Target: helix-turn-helix domain-containing protein

Target sequence: MFRNIRTKVATIPANNLRYYRIMKLMTQRELAKASGVSQVTISFTETMQSEPMGLTKQKLARALKVAPEKIFPPRGRGK

Starting nanobody (VHH), numbered sequentially along the chain: QVQLVESGGGLVQAGDSLRVSCAGSGFTFSNAYMGWFRQAPGKEREFVASIYSPSSTRYADSVRGRFTISRDNAESMMYLQMNSLKPEDTAVYYCAALEVDGLSYDDENVKLYWGQGTQVTVSS

Computed backbone of the complex, before any changes:
């Protein structure tokens, strides 16, 4: 019962990493190699189990040749 | 058995247009992310374009505005219209298909398939 009651914790925001990776027909392992980001970090990011640090976001964006804001949209309008 | 068969390659002059095609069989075509890659002599295979739906397409910067990817799910066909061709577009063009389980987020549930390639040669 308790594990189904939502506590008010900060939600990990949705991102488009899986979309842009798959649109390049890349596996997670290939993206890891190209970006220098571990495959585990890529998996946790795509499943919203963690939010990556800014440097990690930049590495992923550079490897995919996509602006980081397209992969990781800012939280909320104007914020 | 999954098969991807490219066709339509050939020798053209710089500035010409050419359309290459890919026929897919042995998988649910409409569920696949489809793409074109190319490999020039002495270079690594590089991404050219991909499509899932008319609103979900991607292009390499080097071909944006000149190449158009499309698909016909009813005929299980994918196309690449190549306009304003340049000698640096000379390569073997490969069709690729990536099936992704909608419930999966890792590599063990991804199936990536490749065609045999079709040669495109652009002379100056």
């Amino acid at each position: 019962m308790f594990r189904n009651i939502r506590t008010k914790v900060a939600t990990i925001p949705a991102n488009n990493l899986r979309y842009y990776r798959i649109m390049k027909l890349m596996t997670q392992r290939e993206l890891a190699k190209a970006s220098g980001v571990s495959q585990v970090t890529i998996s946790f990011t795509e499943t919203m189990q963690s939010e990556p640090m800014g440097l990690t976001k930049q590495k992923l964006a550079r490897a995919l040749k996509v602006a980081p804001e397209k992969i990781f949209p800012p939280r909320g309008r104007g914020k | 058995q999954v098969q991807l068969v490219e066709s339509g390659g050939g020798l053209v002059q710089a500035g010409d247009s050419l359309r290459v095609s890919c026929a897919g069989s042995g998988f649910t075509f409409s569920n696949a992310y489809m793409g074109w890659f190319r490999q020039a002599p002495g270079k690594e295979r590089e991404f050219v374009a991909s499509i899932y739906s008319p609103s979900s397409t991607r292009y390499a910067d080097s071909v944006r505005g000149r190449f158009t990817i499309s698909r016909d799910n009813a005929e299980s066909m994918m196309y690449l219209q190549m306009n304003s061709l340049k000698p640096e577009d000379t390569a073997v063009y490969y069709c690729a298909a990536l099936e992704v389980d909608g419930l999966s987020y890792d590599d063990e549930n991804v199936k990536l398939y490749w065609g045999q390639g079709t040669q495109v040669t652009v002379s100056s």

All structures and outcomes here were computed, and none was measured in an experiment.

## Step 1: Y33K

Binder Y33, in CDR1, lay against target I22 and M23 and was replaced with lysine. The predicted effect was negative, and the starting design remained the running best. No reliable pose emerged, possibly because a flexible, charged side chain covered these hydrophobic helix residues less well than a ring.

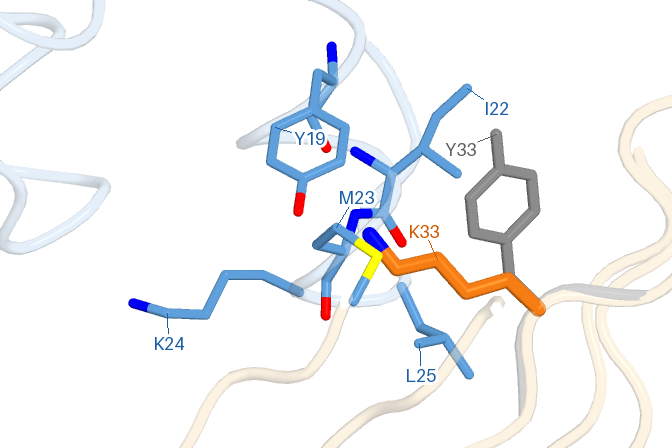
Y33K overlaid on the earlier pose, with the old side chain gray, the new one orange and target residues, including I22 and M23, blue. Each close-up shows one of several predicted models, with close polar atoms joined by dashes; the description keeps to bonds found in a majority of the models.

## Step 2: D107S

Serine replaced binder D107, a CDR3 residue that touched target T27 and Q28 and hydrogen-bonded to the backbone of Q28 and R29. The variant ranked lower and was dropped. It could not be placed with confidence, which suggested that a small hydroxyl was a poor substitute for the carboxylate.

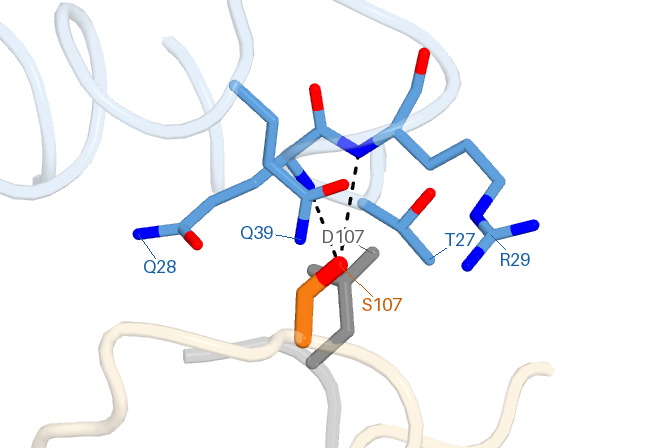
D107S beside target T27, Q28 and R29.

## Step 3: D107E

The same aspartate, set against target T27, Q28 and R29, was lengthened to glutamate. This gave a predicted gain and became the running best.

E107 kept the contact and backbone hydrogen bond with target Q28 and formed a salt bridge with target R21. The added reach probably outweighed the costs: the carboxylate sat near the like-charged target E46, and binder Y105 lost its backbone hydrogen bond to target Q28.

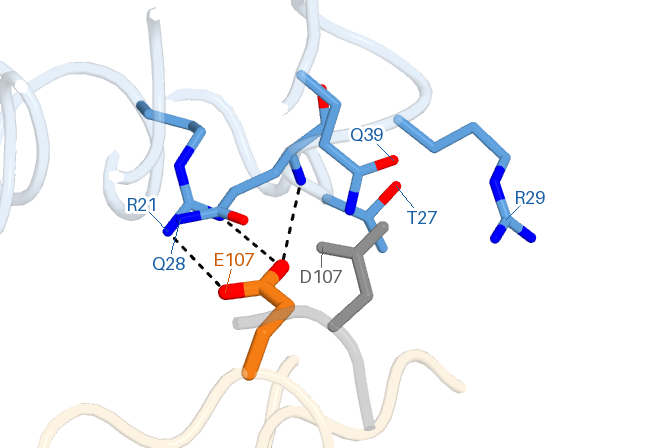
D107E with target R21, T27, Q28 and R29.

## Step 4: L112F

Binder L112, in CDR3, rested on the target loop residue L25 and was changed to phenylalanine. A large predicted loss followed, so leucine stayed. The model found no dependable arrangement; a rigid ring may have been too bulky beside this loop.

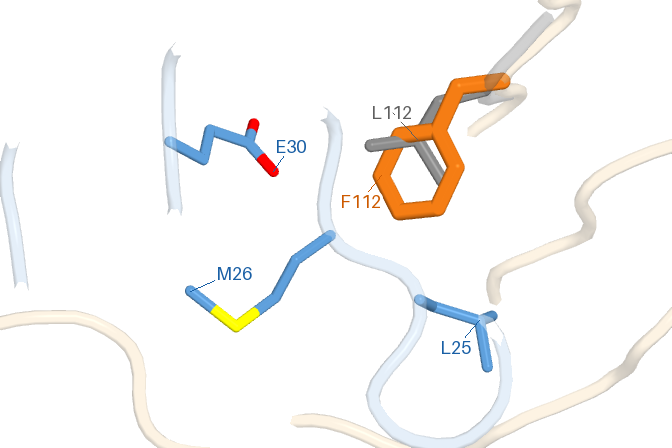
L112F overlaid on the earlier pose, near target L25, M26 and E30.

## Step 5: L112N

Asparagine took the place of binder L112, putting a polar amide where leucine had met target L25. This design was expected to be a weaker binder than the running best and was set aside.

N112 hydrogen-bonded to target E30 and the L25 backbone. Binder E107 gained a salt bridge with target R18 but lost its bond to the target Q28 backbone, and binder Y105 came off R18. The new polar contacts apparently did not repay what was given up.

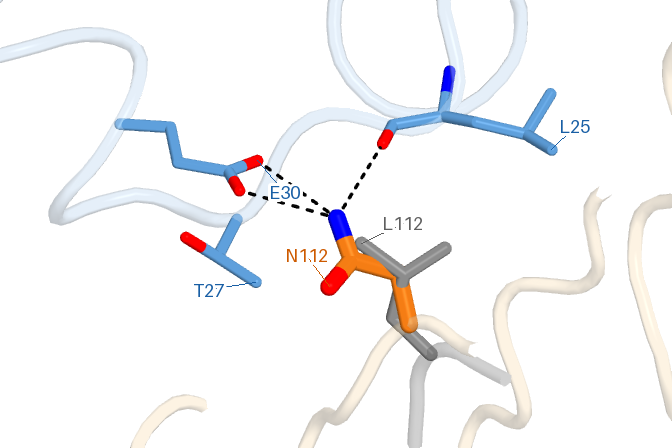
L112N with target L25, T27 and E30.

## Step 6: E107T

Binder E107, which paired with target R21 and bonded to the Q28 backbone, became threonine. The replacement ranked far lower and was not kept. Its pose was uncertain, as with serine, suggesting that short, neutral side chains could not do the acid's work here.

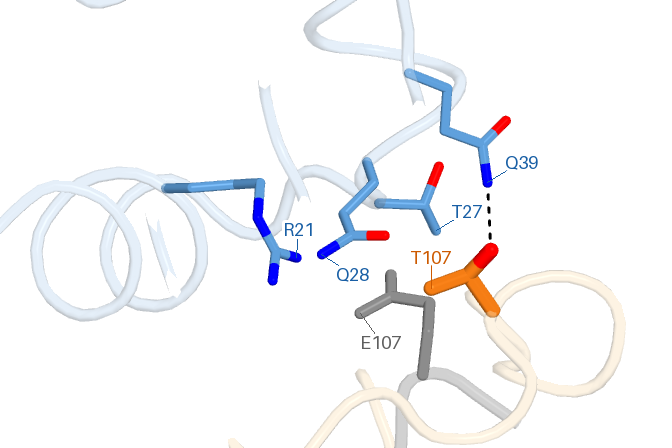
E107T near target R21, T27 and Q28.

## Step 7: A97Y

Tyrosine replaced binder A97, a CDR3 residue that only grazed target L25. The predicted effect was strongly negative, and alanine was retained. No trustworthy complex was obtained. The large ring may have crowded the base of CDR3, though so slight an original contact offered little explanation.

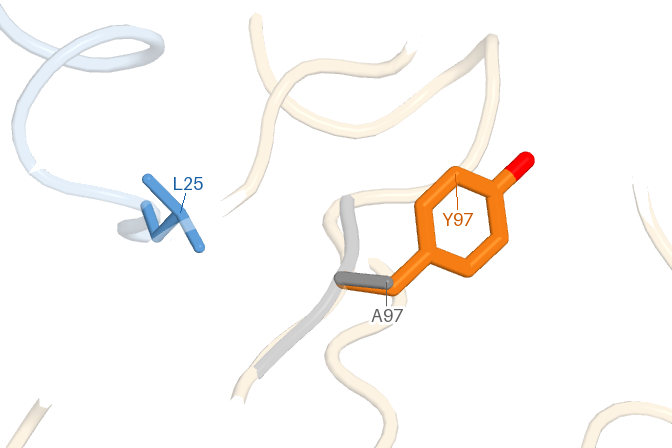
A97Y overlaid on the earlier pose, beside target L25.

## Step 8: L112K

Binder L112, still against target L25, was replaced with lysine. The variant ranked higher and took over as the running best, now carrying D107E and L112K.

K112 hydrogen-bonded to the target L25 backbone and formed a salt bridge with target E30. Asparagine had reached the same partners, but lysine added a positive charge and disturbed no other contacts. Its charge and length were the likely advantages.

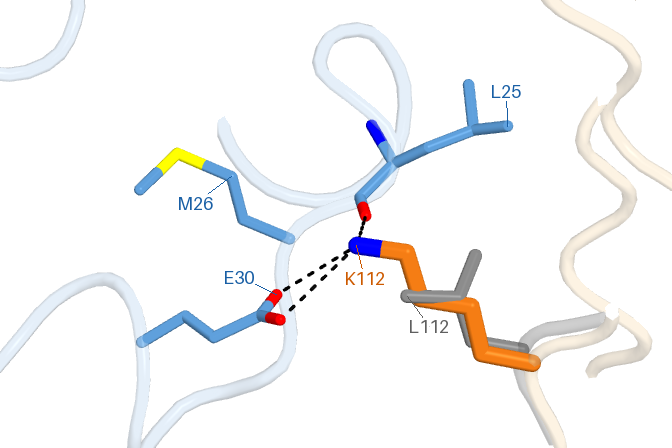
L112K with target L25, M26 and E30.

## Step 9: Y33W

The ring of binder Y33, on target I22 and M23, was enlarged to tryptophan. The result was a large predicted loss, and tyrosine stayed. W33 still touched both residues, but the pose shifted and binder S50 no longer packed against target M23. The larger ring seemed to fit only at its neighbour's expense.

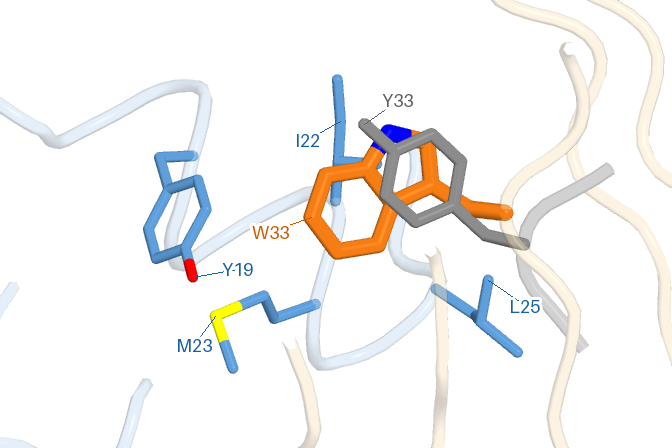
Y33W among target Y19, I22, M23 and L25.

## Step 10: S50F

Binder S50, in CDR2, touched target M23 and hydrogen-bonded to its backbone. With phenylalanine there, the design was expected to be a much weaker binder and was discarded.

F50 contacted target I22 and M23 in a shifted pose, without the hydrogen bond. Binder Y33 moved from target M23 to R18, binder F47 moved from target K24 to M23, and binder R58 left target Y20. Added bulk and the missing hydroxyl probably caused this rearrangement.

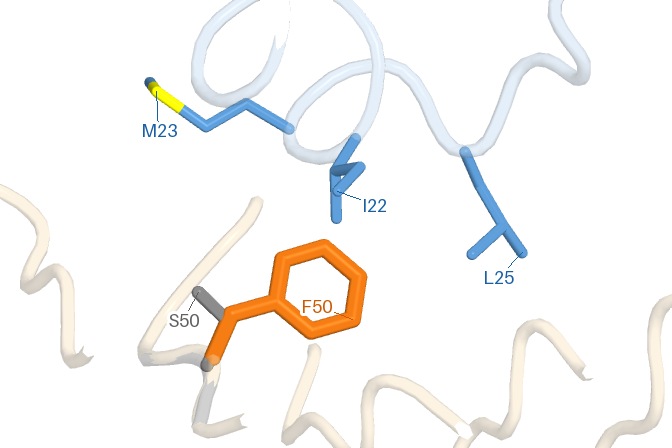
S50F near target I22, M23 and L25, with the old binder overlaid on the new pose.

## Step 11: L98W

Binder L98, in CDR3, made hydrophobic contact with target I22 and L25 and was changed to tryptophan. It ranked far below the running best, which was kept. The binding mode was unresolved; the indole may have exceeded the space that leucine filled.

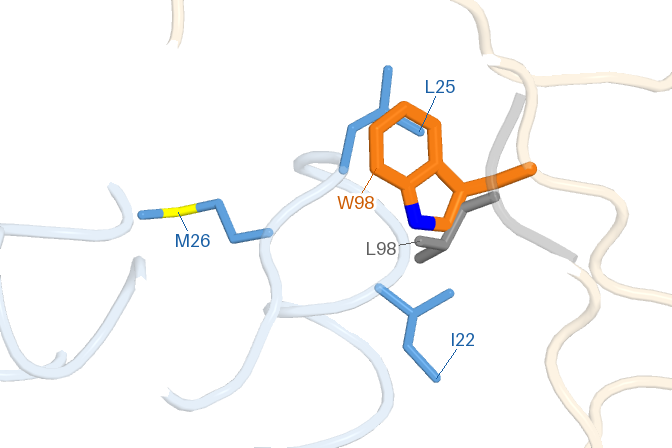
L98W with target I22, L25 and M26.

## Step 12: L98F

Phenylalanine, a smaller aromatic, then replaced binder L98 against target I22 and L25. This too brought a large predicted loss and was dropped. Again there was no reliable pose, hinting that leucine's branched shape mattered as well as its hydrophobicity.

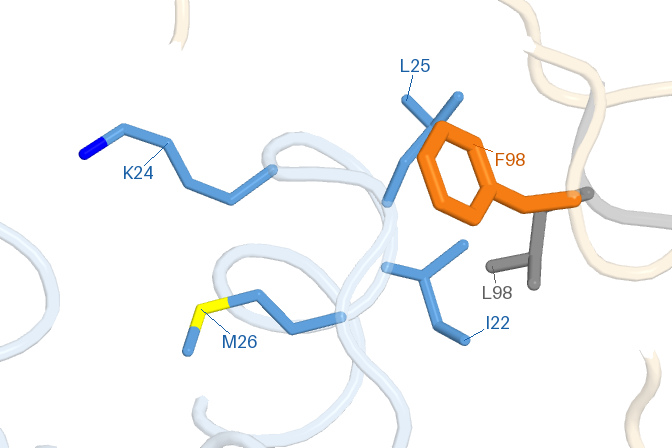
L98F overlaid on the earlier pose, near target I22 and L25.

## Step 13: S50I

Isoleucine replaced binder S50, the hydrogen-bond partner of the target M23 backbone. The predicted effect was sharply negative, so serine remained. The variant had no well-defined placement, plausibly because the branched side chain needed more room and could not make that bond.

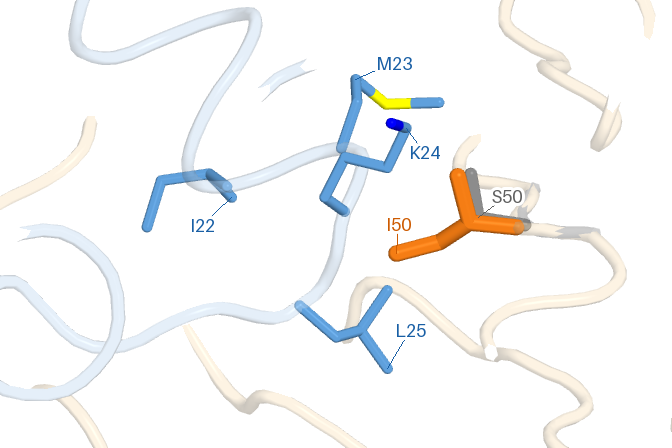
S50I overlaid on the earlier pose, beside target I22, M23 and K24.

## Step 14: S50L

Binder S50, against target M23, was next changed to leucine, which branches farther from the backbone. This variant also ranked far lower and was not carried forward. Its pose was likewise uncertain. Phenylalanine, isoleucine and leucine all added bulk and removed the hydroxyl, so these two likely causes could not be separated.

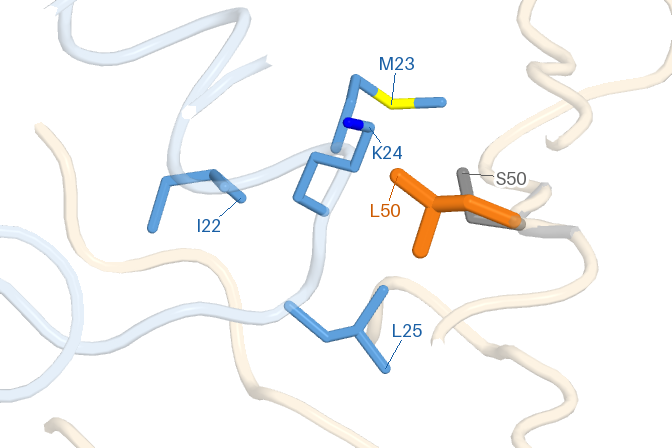
S50L overlaid on the earlier pose, beside target I22, M23 and K24.

## Step 15: E99D

Binder E99, in CDR3, had no consistent contact with the target and was shortened to aspartate. A large predicted loss left the running best unchanged. The complex could not be modelled confidently, and the contacts did not explain why. An effect on CDR3 shape was one possibility.

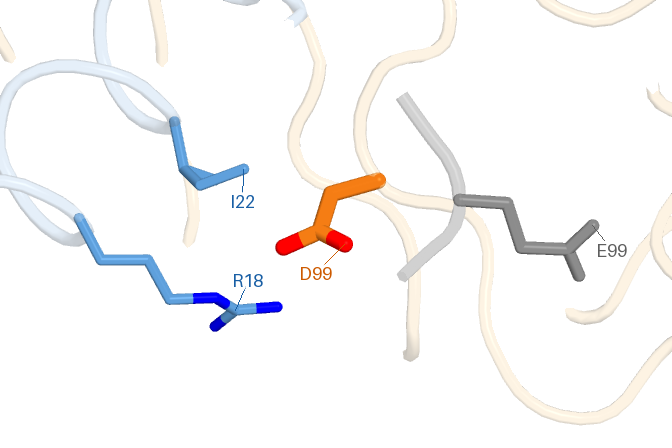
E99D overlaid on the earlier pose, with target R18 and I22.

## Step 16: L98D

Aspartate replaced binder L98 where it met target I22 and L25. The design was expected to be a far weaker binder, and leucine was kept. No credible pose was found, consistent with the cost of burying a charge against hydrophobic side chains and losing leucine's fit.

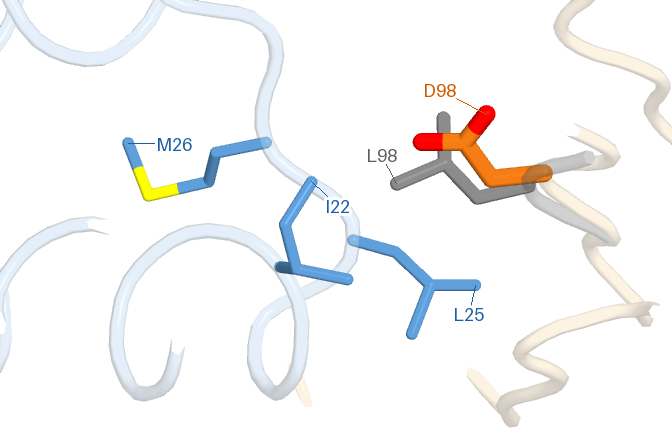
L98D overlaid on the earlier pose, near target I22, L25 and M26.

## Step 17: R58L

Binder R58, in CDR2, lay along target Y20 and M23 and was replaced with leucine. The predicted effect was positive, and the variant became the running best.

L58 kept both contacts and also touched target K24. Arginine had made no salt bridge with the target, so leucine probably supplied the useful nonpolar surface without bringing a positive charge near that lysine.

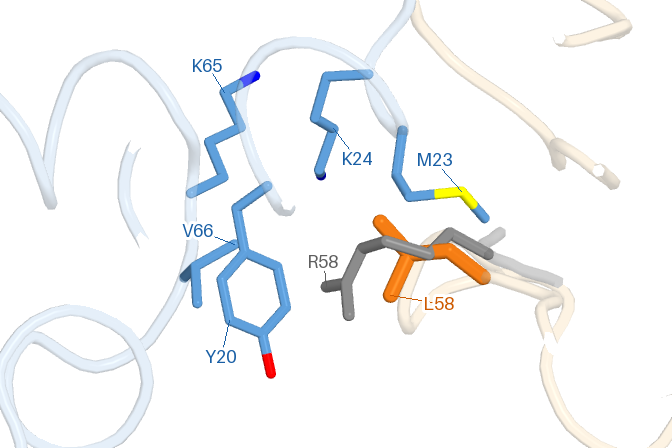
R58L with target Y20, M23 and K24.

## Overall best design

The best design combined D107E, L112K and R58L. It ranked far higher than the start, and its interface was predicted with confidence.

Final sequence: QVQLVESGGGLVQAGDSLRVSCAGSGFTFSNAYMGWFRQAPGKEREFVASIYSPSSTLYADSVRGRFTISRDNAESMMYLQMNSLKPEDTAVYYCAALEVDGLSYDEENVKKYWGQGTQVTVSS

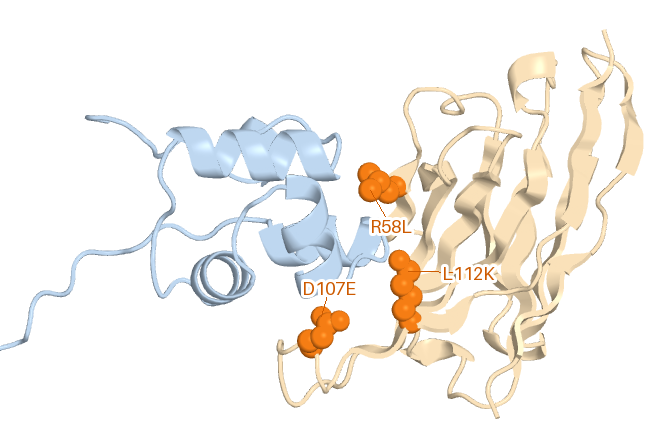
The whole final complex, with the target pale blue, the binder pale orange and the side chains that differ from the start as orange spheres.

## What the predictions favored

The predictions favored a close, largely hydrophobic fit around target I22 to L25. Binder Y33, L98 and V100 covered target I22, with Y33 also on M23 and L98 on L25. Binder S50 bonded to the target M23 backbone, while framework F37 and F47 met target L25 and K24, respectively. Binder Y105 lay on target R18 and T47; like F37, F47 and V100, it was never varied.

Around that core, the preferred binder residues were leucine at 58 against target Y20, M23 and K24, a long cation at 112 for target E30 and the L25 backbone, and a long acid at 107 for target T27 and the Q28 backbone. The earlier salt bridge from E107 to target R21 did not appear in the final model.

The predictions argued against short neutral residues at binder 107, phenylalanine or asparagine at 112, tyrosine at 97 and even a shorter acid at 99. In the core, they favored keeping tyrosine at 33, a small hydrogen-bonding serine at 50 and leucine at 98, and avoiding added bulk or charge.